Minibinder mutations against Fructobacillus fructosus single-stranded DNA-binding protein

The target was the single-stranded DNA-binding protein of Fructobacillus fructosus, possibly just one domain of it.

Target sequence: MINRVVLTGRLTKDVEVRYTQSGVAVGSFNLAVQRPFKDANGERESDFINAVIWRKAAENFANFTGKGALVAIEGRLQTRN

Starting minibinder, 64 residues: QNRFRNGRFFYVRMTEEDLRLSEEGEGPRIVLGSVLASRDPSVTPEELLAFLEEARAEAEAAEQ

The predicted pose of the binder on its target:
């Protein structure tokens, strides 16, 4: 079965890095992804997508980027309870 | 191309351990597989996507 998401967008804020009880780094970030169409007011709406990056990659990603950084991601969609 | 050198791009691919952490814990709506970021303001979203696909293909080839 196929489940793949590919997005480009800009960080809405700096990546937030936190650590789990076991000491694993987790970086939370939010992407603003512009829709391909303008609305009735001539404005492009955005979708806001949350993602998480783990371990040393989280720290390195946070150090490399900041609010407004252009980012491309690939992953899969997972629903939540 | 060598755009992944000289600090202009950041690329990472999630490991099996990272994916397990995403699936077992409180995960995002998107389980991240790979990410590419650019410090070059001249790079367009379309170019960045093409670079992401290129980076994935290189990584997959190296695993063989």
């Amino acid at each position: 079965m196929i489940n793949r998401v590919v997005l480009t967008g800009r960080l809405t804020k700096d990546v937030e890095v936190r650590y789990t009880q076991s000491g694993v780094a987790v970086g939370s970030f939010n992407l603003a992804v512009q829709r391909p169409f303008k609305d009735a007011n001539g404005e492009r709406e955005s979708d806001f997508i949350n993602a998480v990056i783990w371990r040393k990659a989280a720290e390195n990603f946070a150090n490399f980027t900041g609010k407004g950084a252009l980012v491309a991601i690939e992953g899969r969609l997972q629903t939540r309870n | 191309q060598n755009r992944f050198r000289n600090g202009r791009f950041f690329y990472v691919r999630m490991t099996e351990e990272d994916l397990r952490l995403s699936e077992e814990g409180e995960g995002p709506r998107i389980v991240l597989g790979s990410v590419l970021a650019s410090r070059d303001p001249s790079v367009t979203p379309e170019e960045l996507l093409a670079f992401l696909e290129e980076a994935r293909a290189e990584a997959e080839a190296a695993e063989q």

The site centred on a target strand, Leu70 to Gln78, which paired backbone to backbone with the binder's second strand. Nearby lay the target's hydrophobic Phe29, Ile53, Phe61 and Phe64, along with Trp54 and Arg55. All structures and outcomes here were computed rather than measured.

1. R29I+A37G changed the binder's second strand, where Arg29 paired with target Gln78 and Ala37 rested on target Phe64. The mutant improved predicted affinity and was carried forward. Ile29 kept the pairing and packed against target Asn50, Ala51, Val52 and Arg80, while Gly37 made little contact. The strand-favoring isoleucine probably helped, though neither mutation was tested alone.

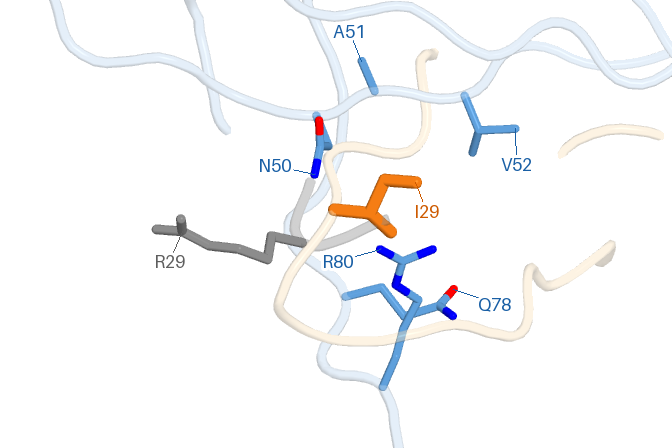
R29I, with the old side chain gray, the new one orange, and target Asn50, Ala51, Val52, Gln78 and Arg80 blue. Dashes in these pictures mark polar contacts in a single prediction; some don't hold up in repeat predictions, and the text doesn't count them.

2. G27H+R39M altered binder loops: Gly27 hydrogen-bonded through its backbone to target Arg80, and Arg39 bonded to the backbone of target Asn63 and Phe64. Introduced into the best design so far, the pair produced a large loss in predicted binding and was dropped. No reliable pose emerged. Methionine cannot replace arginine's side-chain hydrogen bonds, and histidine may have strained the loop.

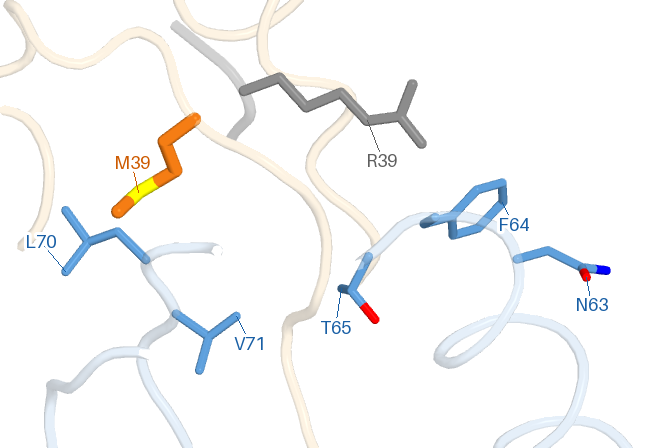
R39M laid onto the earlier design's pose, near target Asn63, Phe64 and Thr65.

3. E17V+L49Y replaced the binder's helical Glu17, salt-bridged to target Arg55, and Leu49, which grazed target Val6. The prediction strongly disfavored complex formation, and the mutant was discarded. Tyr49 packed against target Val6, but Val17 made little contact, the pose shifted, and binder Asp18 also lost its bridge to target Arg55. Losing both bridges may have unmoored the first helix.

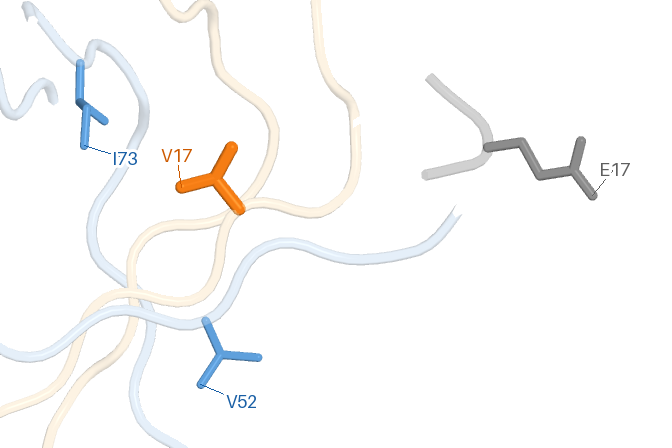
E17V, with the old binder laid onto the new pose, near target Val52 and Ile73.

4. D18E+L36W enlarged binder Asp18, bridged to target Arg55, and Leu36, paired with target Ala72. Predicted affinity turned out far lower, so neither was kept. The binder could not be placed with confidence; a longer acid or a bulky indole may have fitted poorly.

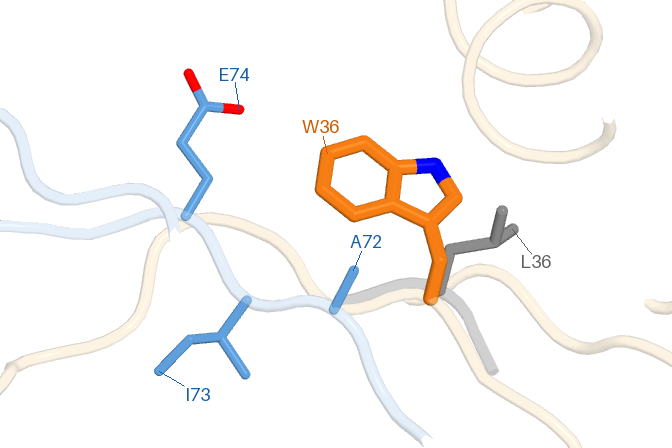
L36W beside target Ala72, Ile73 and Glu74.

5. N2A+I29M+L32F+L36M was examined next. Binder Asn2 touched target Phe64, Ile29 and Leu36 lay along the paired strand, and Leu32 nestled among target Phe29, Ile53 and Ile73. Modelled binding was diminished, and the mutant was set aside. Ala2 had no stable contact, Met29 lost target Asn50 and Ala51, and Phe32 added Ala51. Binder Ile30 also lost some packing, suggesting that the larger ring disturbed the strand's fit.

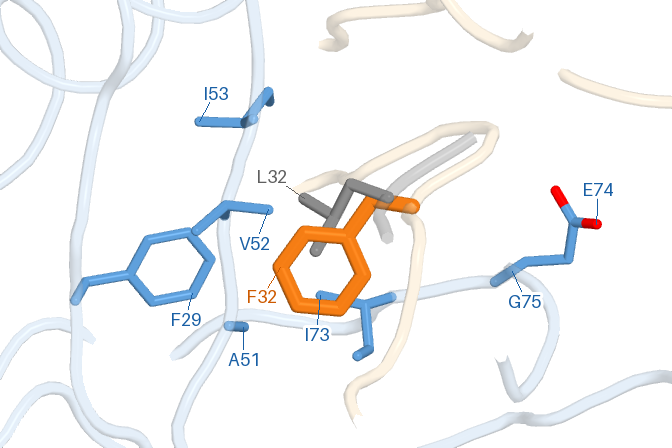
L32F among target Phe29, Ala51, Ile53 and Ile73.

6. L21M+I30V+L32K+L48M changed binder Leu21, on target Trp54; Ile30, against target Val5 and Ile49; Leu32, in its hydrophobic pocket; and Leu48, on target Leu70 and Val71. Owing to these mutations, the predicted complex weakened greatly, and they were dropped. No dependable pose remained. Burying lysine's charge was a plausible cause, though it was not isolated.

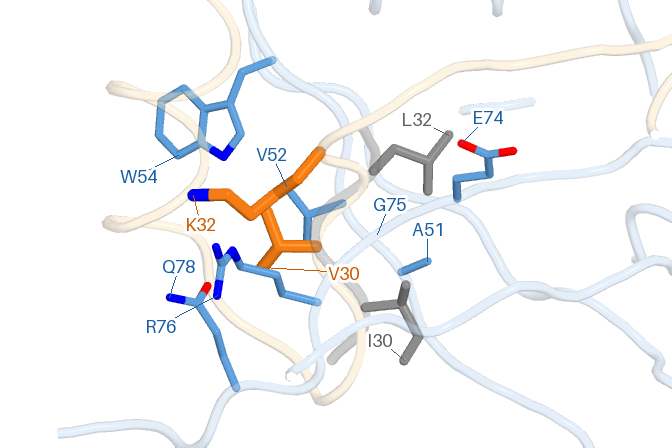
I30V and L32K near target Ala51, Val52, Glu74 and Gly75.

7. F10Q+G33R changed both binder strands: Phe10 lay against target Phe61, Phe64 and Thr65, and Gly33 paired with target Glu74. The mutant greatly improved predicted affinity and became the best design so far. Gln10 touched only target Phe64, while Arg33 kept the pairing and packed against Glu74. Arginine may have steadied the strand and complemented that acid, although glutamine could have contributed too. Binder Glu17 lost its bridge to target Arg55, which thus seemed dispensable.

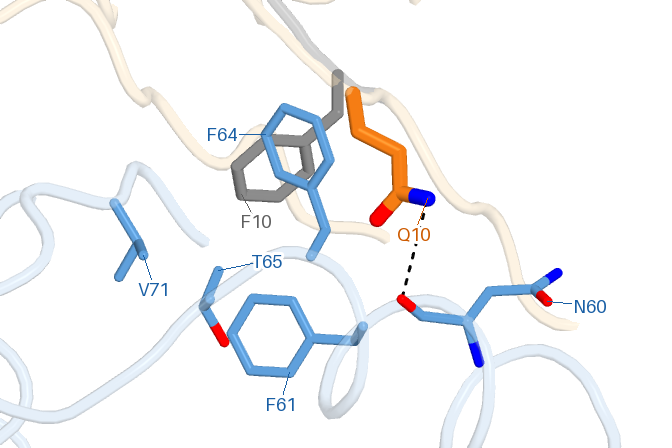
F10Q near target Asn60, Phe61, Phe64 and Thr65.

8. L32I+L36E replaced binder Leu32, against target Phe29, Ile53 and Ile73, and Leu36, opposite target Ala72. In the best design so far, the pair produced a large loss in computed binding and was rejected. Ile32 added packing against target Ala51 and Val52, and Glu36 kept its backbone pairing, so the contacts did not explain the loss.

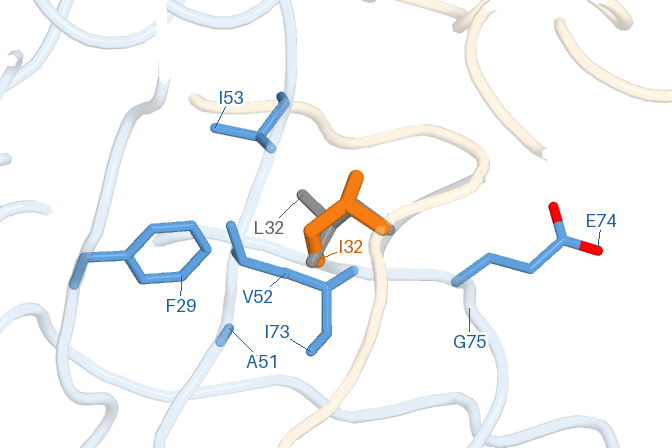
L32I among target Phe29, Ala51, Val52, Ile53 and Ile73.

9. L36G+R56P altered binder Leu36, paired with target Ala72, and Arg56, which brushed target Glu74 from the second helix. The model strongly disfavored complex formation, and the mutant was discarded. Gly36 stayed paired, while Pro56 had no lasting contact. The cost may have lain in the binder's fold, since glycine loosens strands and proline disrupts helices.

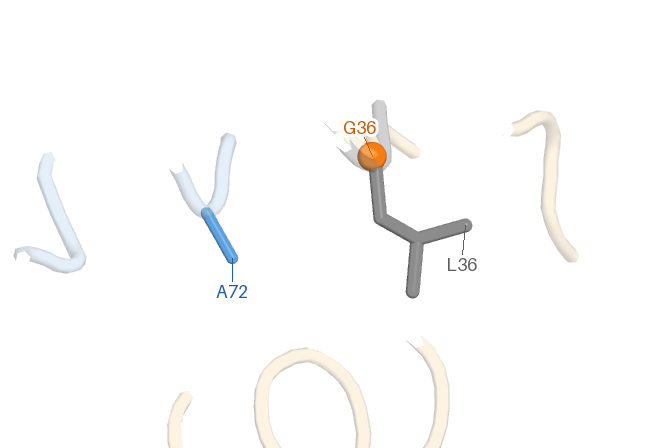
L36G opposite target Ala72.

10. L21E+I29M+P45L+L49W changed binder Leu21, on target Trp54; Ile29, on target Asn50 to Val52; and Pro45 and Leu49, near target Thr8. Expected affinity turned out far lower, and none was retained. The binder found no convincing pose. Lost hydrophobic packing at binder positions 21 and 29 was one possible reason.

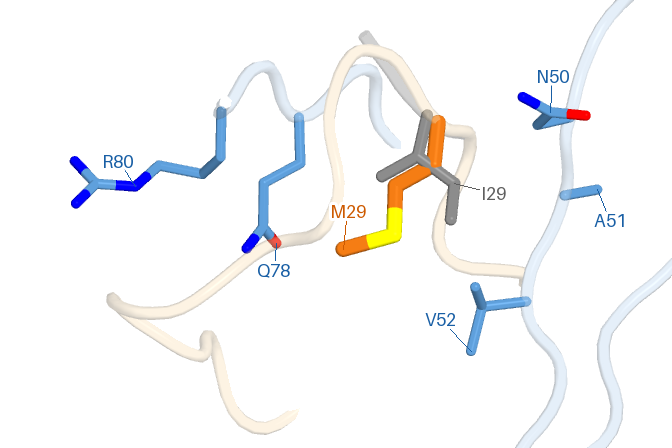
I29M near target Asn50, Ala51, Val52 and Arg80.

11. S22A+S34T was then examined. Binder Ser22 skimmed target Trp54 from a loop, and Ser34 held target Glu74 through backbone and side-chain hydrogen bonds. Predicted binding was sharply diminished, and the pair was dropped. With no trustworthy pose, the cause stayed unclear, though threonine's extra methyl might have crowded the paired strands.

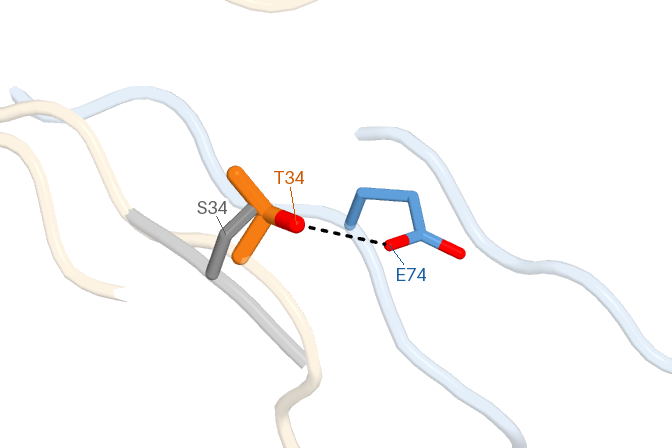
S34T beside target Glu74.

12. Q10E+V35I replaced binder Gln10, on target Phe64, and Val35, against target Phe61 and Ile73. Owing to the pair, the modelled complex weakened, so neither was kept. Glu10 still touched target Phe64, and Ile35 additionally reached target Phe29 and Val71. A charge beside an aromatic ring, or an overfilled pocket, may have outweighed the added packing.

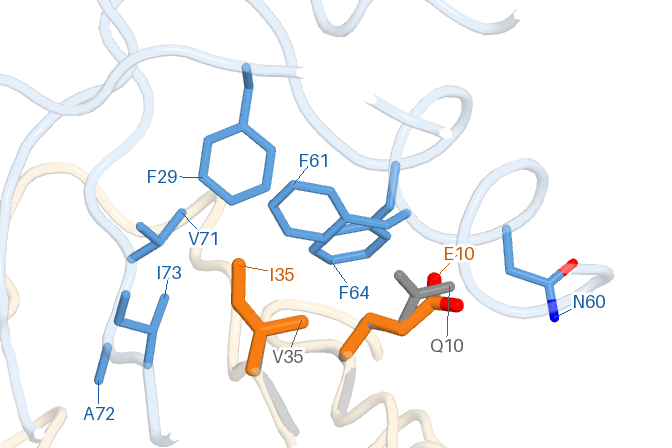
V35I and Q10E near target Phe29, Phe61, Phe64 and Ile73.

13. F9Y+E24P+G37A+L52F changed binder Phe9 and Gly37, both grazing target Phe64; Glu24, whose backbone bonded to target Arg80; and Leu52, on target Ala72 and Ile73. The mutant improved predicted affinity and was carried forward. The restored Ala37 packed against target Phe61 and Phe64, and Phe52 extended to target Glu74, while Tyr9 and Pro24 kept the earlier contacts. Fuller packing or a stiffer loop may have helped, and the earlier A37G had perhaps only ridden along with R29I.

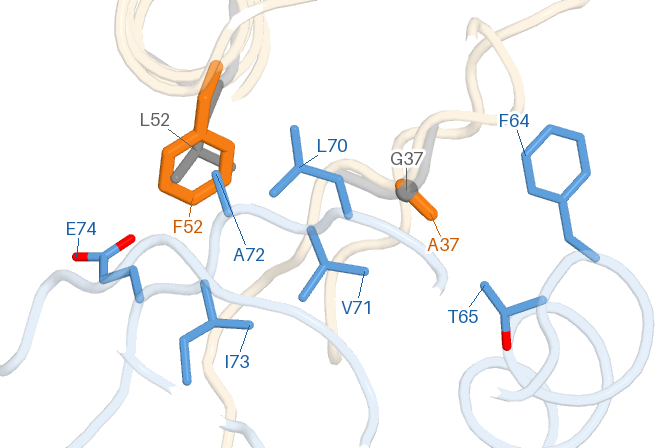
L52F and G37A near target Phe64, Ala72, Ile73 and Glu74.

14. L19E+I30V+V31Y+R33Y altered binder Leu19, just reaching target Arg76; Ile30, packed among target Val5, Ile49 and Leu77; Val31, on target Val52, Arg76 and Gln78; and Arg33, on target Glu74. Added to the best design so far, they produced a loss in predicted binding and were rejected. Glu19 remained peripheral, Tyr31 gained target Trp54, and Tyr33 gained target Arg4, Gly75 and Arg76. Val30, however, lost target Val5, Ile49 and Leu77, which the tyrosines apparently did not offset.

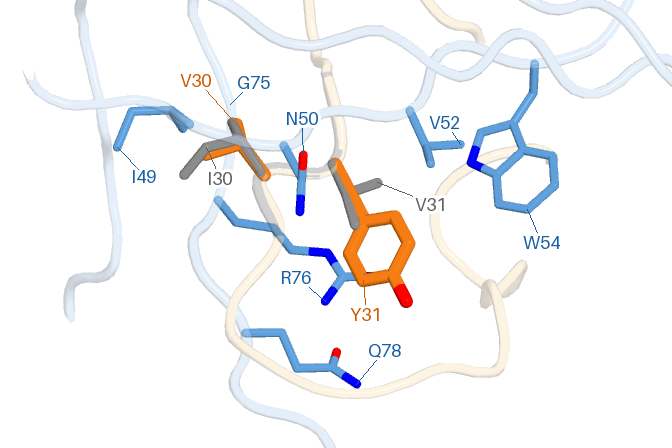
I30V and V31Y near target Ile49, Val52, Trp54 and Arg76.

15. L19M+E23D changed binder Leu19, near target Arg76, and the loop's Glu23, salt-bridged to target Arg18. The prediction left complex formation essentially unaffected, and the mutant was not adopted. Met19 engaged target Arg76, and Asp23 bridged both Arg18 and Arg80. Binder Leu21 and Pro24 lost backbone hydrogen bonds to the target, so gains and losses probably cancelled.

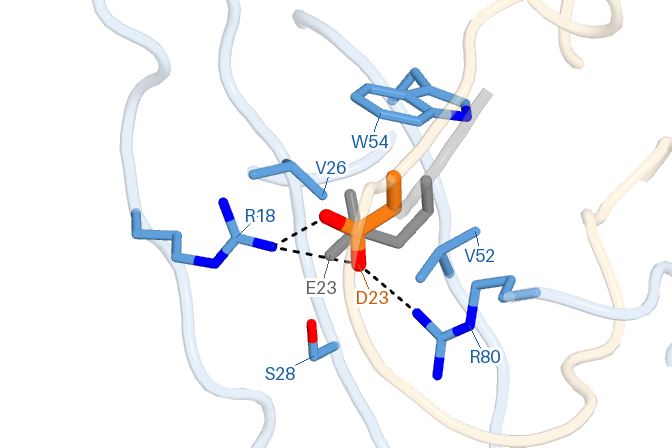
E23D near target Arg18, Val52, Trp54 and Arg80.

16. D18Q+L48F replaced binder Asp18, which touched target Trp54 and bridged Arg55, and Leu48, on target Leu70 to Ala72. Computed affinity turned out far lower, and the pair was dropped. Gln18 touched only target Arg55, without a salt bridge, while Phe48 added target Thr8. The lost charge pair was a likely cause, though the larger ring could also have hurt.

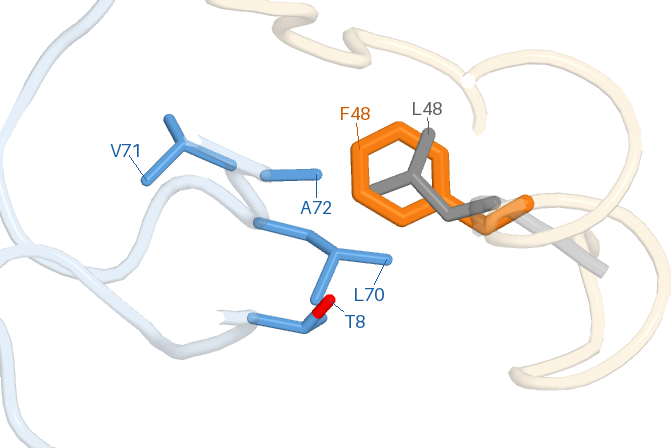
L48F near target Thr8, Leu70, Val71 and Ala72.

The best design overall was mutant 13, carrying F9Y+F10Q+E24P+R29I+G33R+L52F, with predicted binding far better than the start's.

Final sequence: QNRFRNGRYQYVRMTEEDLRLSEPGEGPIIVLRSVLASRDPSVTPEELLAFFEEARAEAEAAEQ

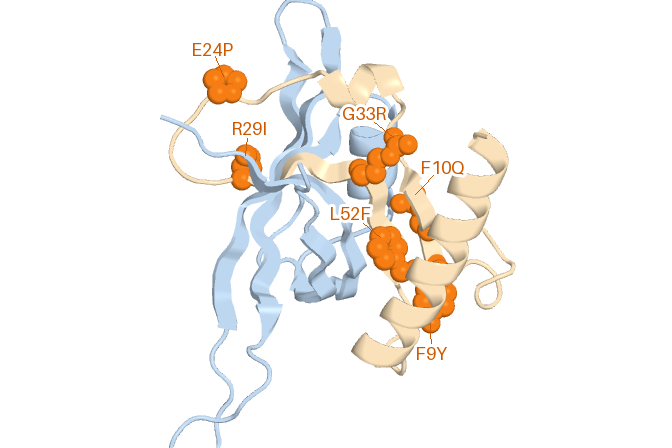
The final complex, with the target pale blue, the binder pale orange, and side chains that differ from the start as orange spheres.

The predictions favored a binder strand, positions 29 to 38, paired along target Leu70 to Gln78. Its preferred side chains were closely fitted aliphatics at Ile29, Ile30, Leu32 and Val35, small residues at Ser34 and Ala37, and Arg33 beside target Glu74. Around that strand, they favored neutral Gln10 by target Phe64, Asp18 bridging target Arg55, Leu21 on target Trp54, an acid at binder position 23 near target Arg18, Arg39 bonding to the target backbone, and hydrophobic Leu48 and Phe52 over the target strand.

Because mutations always came in groups, each preference remained an inference. The predictions disfavored mutants that shortened binder Ile30, charged or reshaped Leu32, replaced Asp18, or put proline within the second helix. Every mutant replacing binder Leu36 also fared worse, although it met the target only through its backbone. Extra contacts from larger side chains did not reliably improve predicted binding.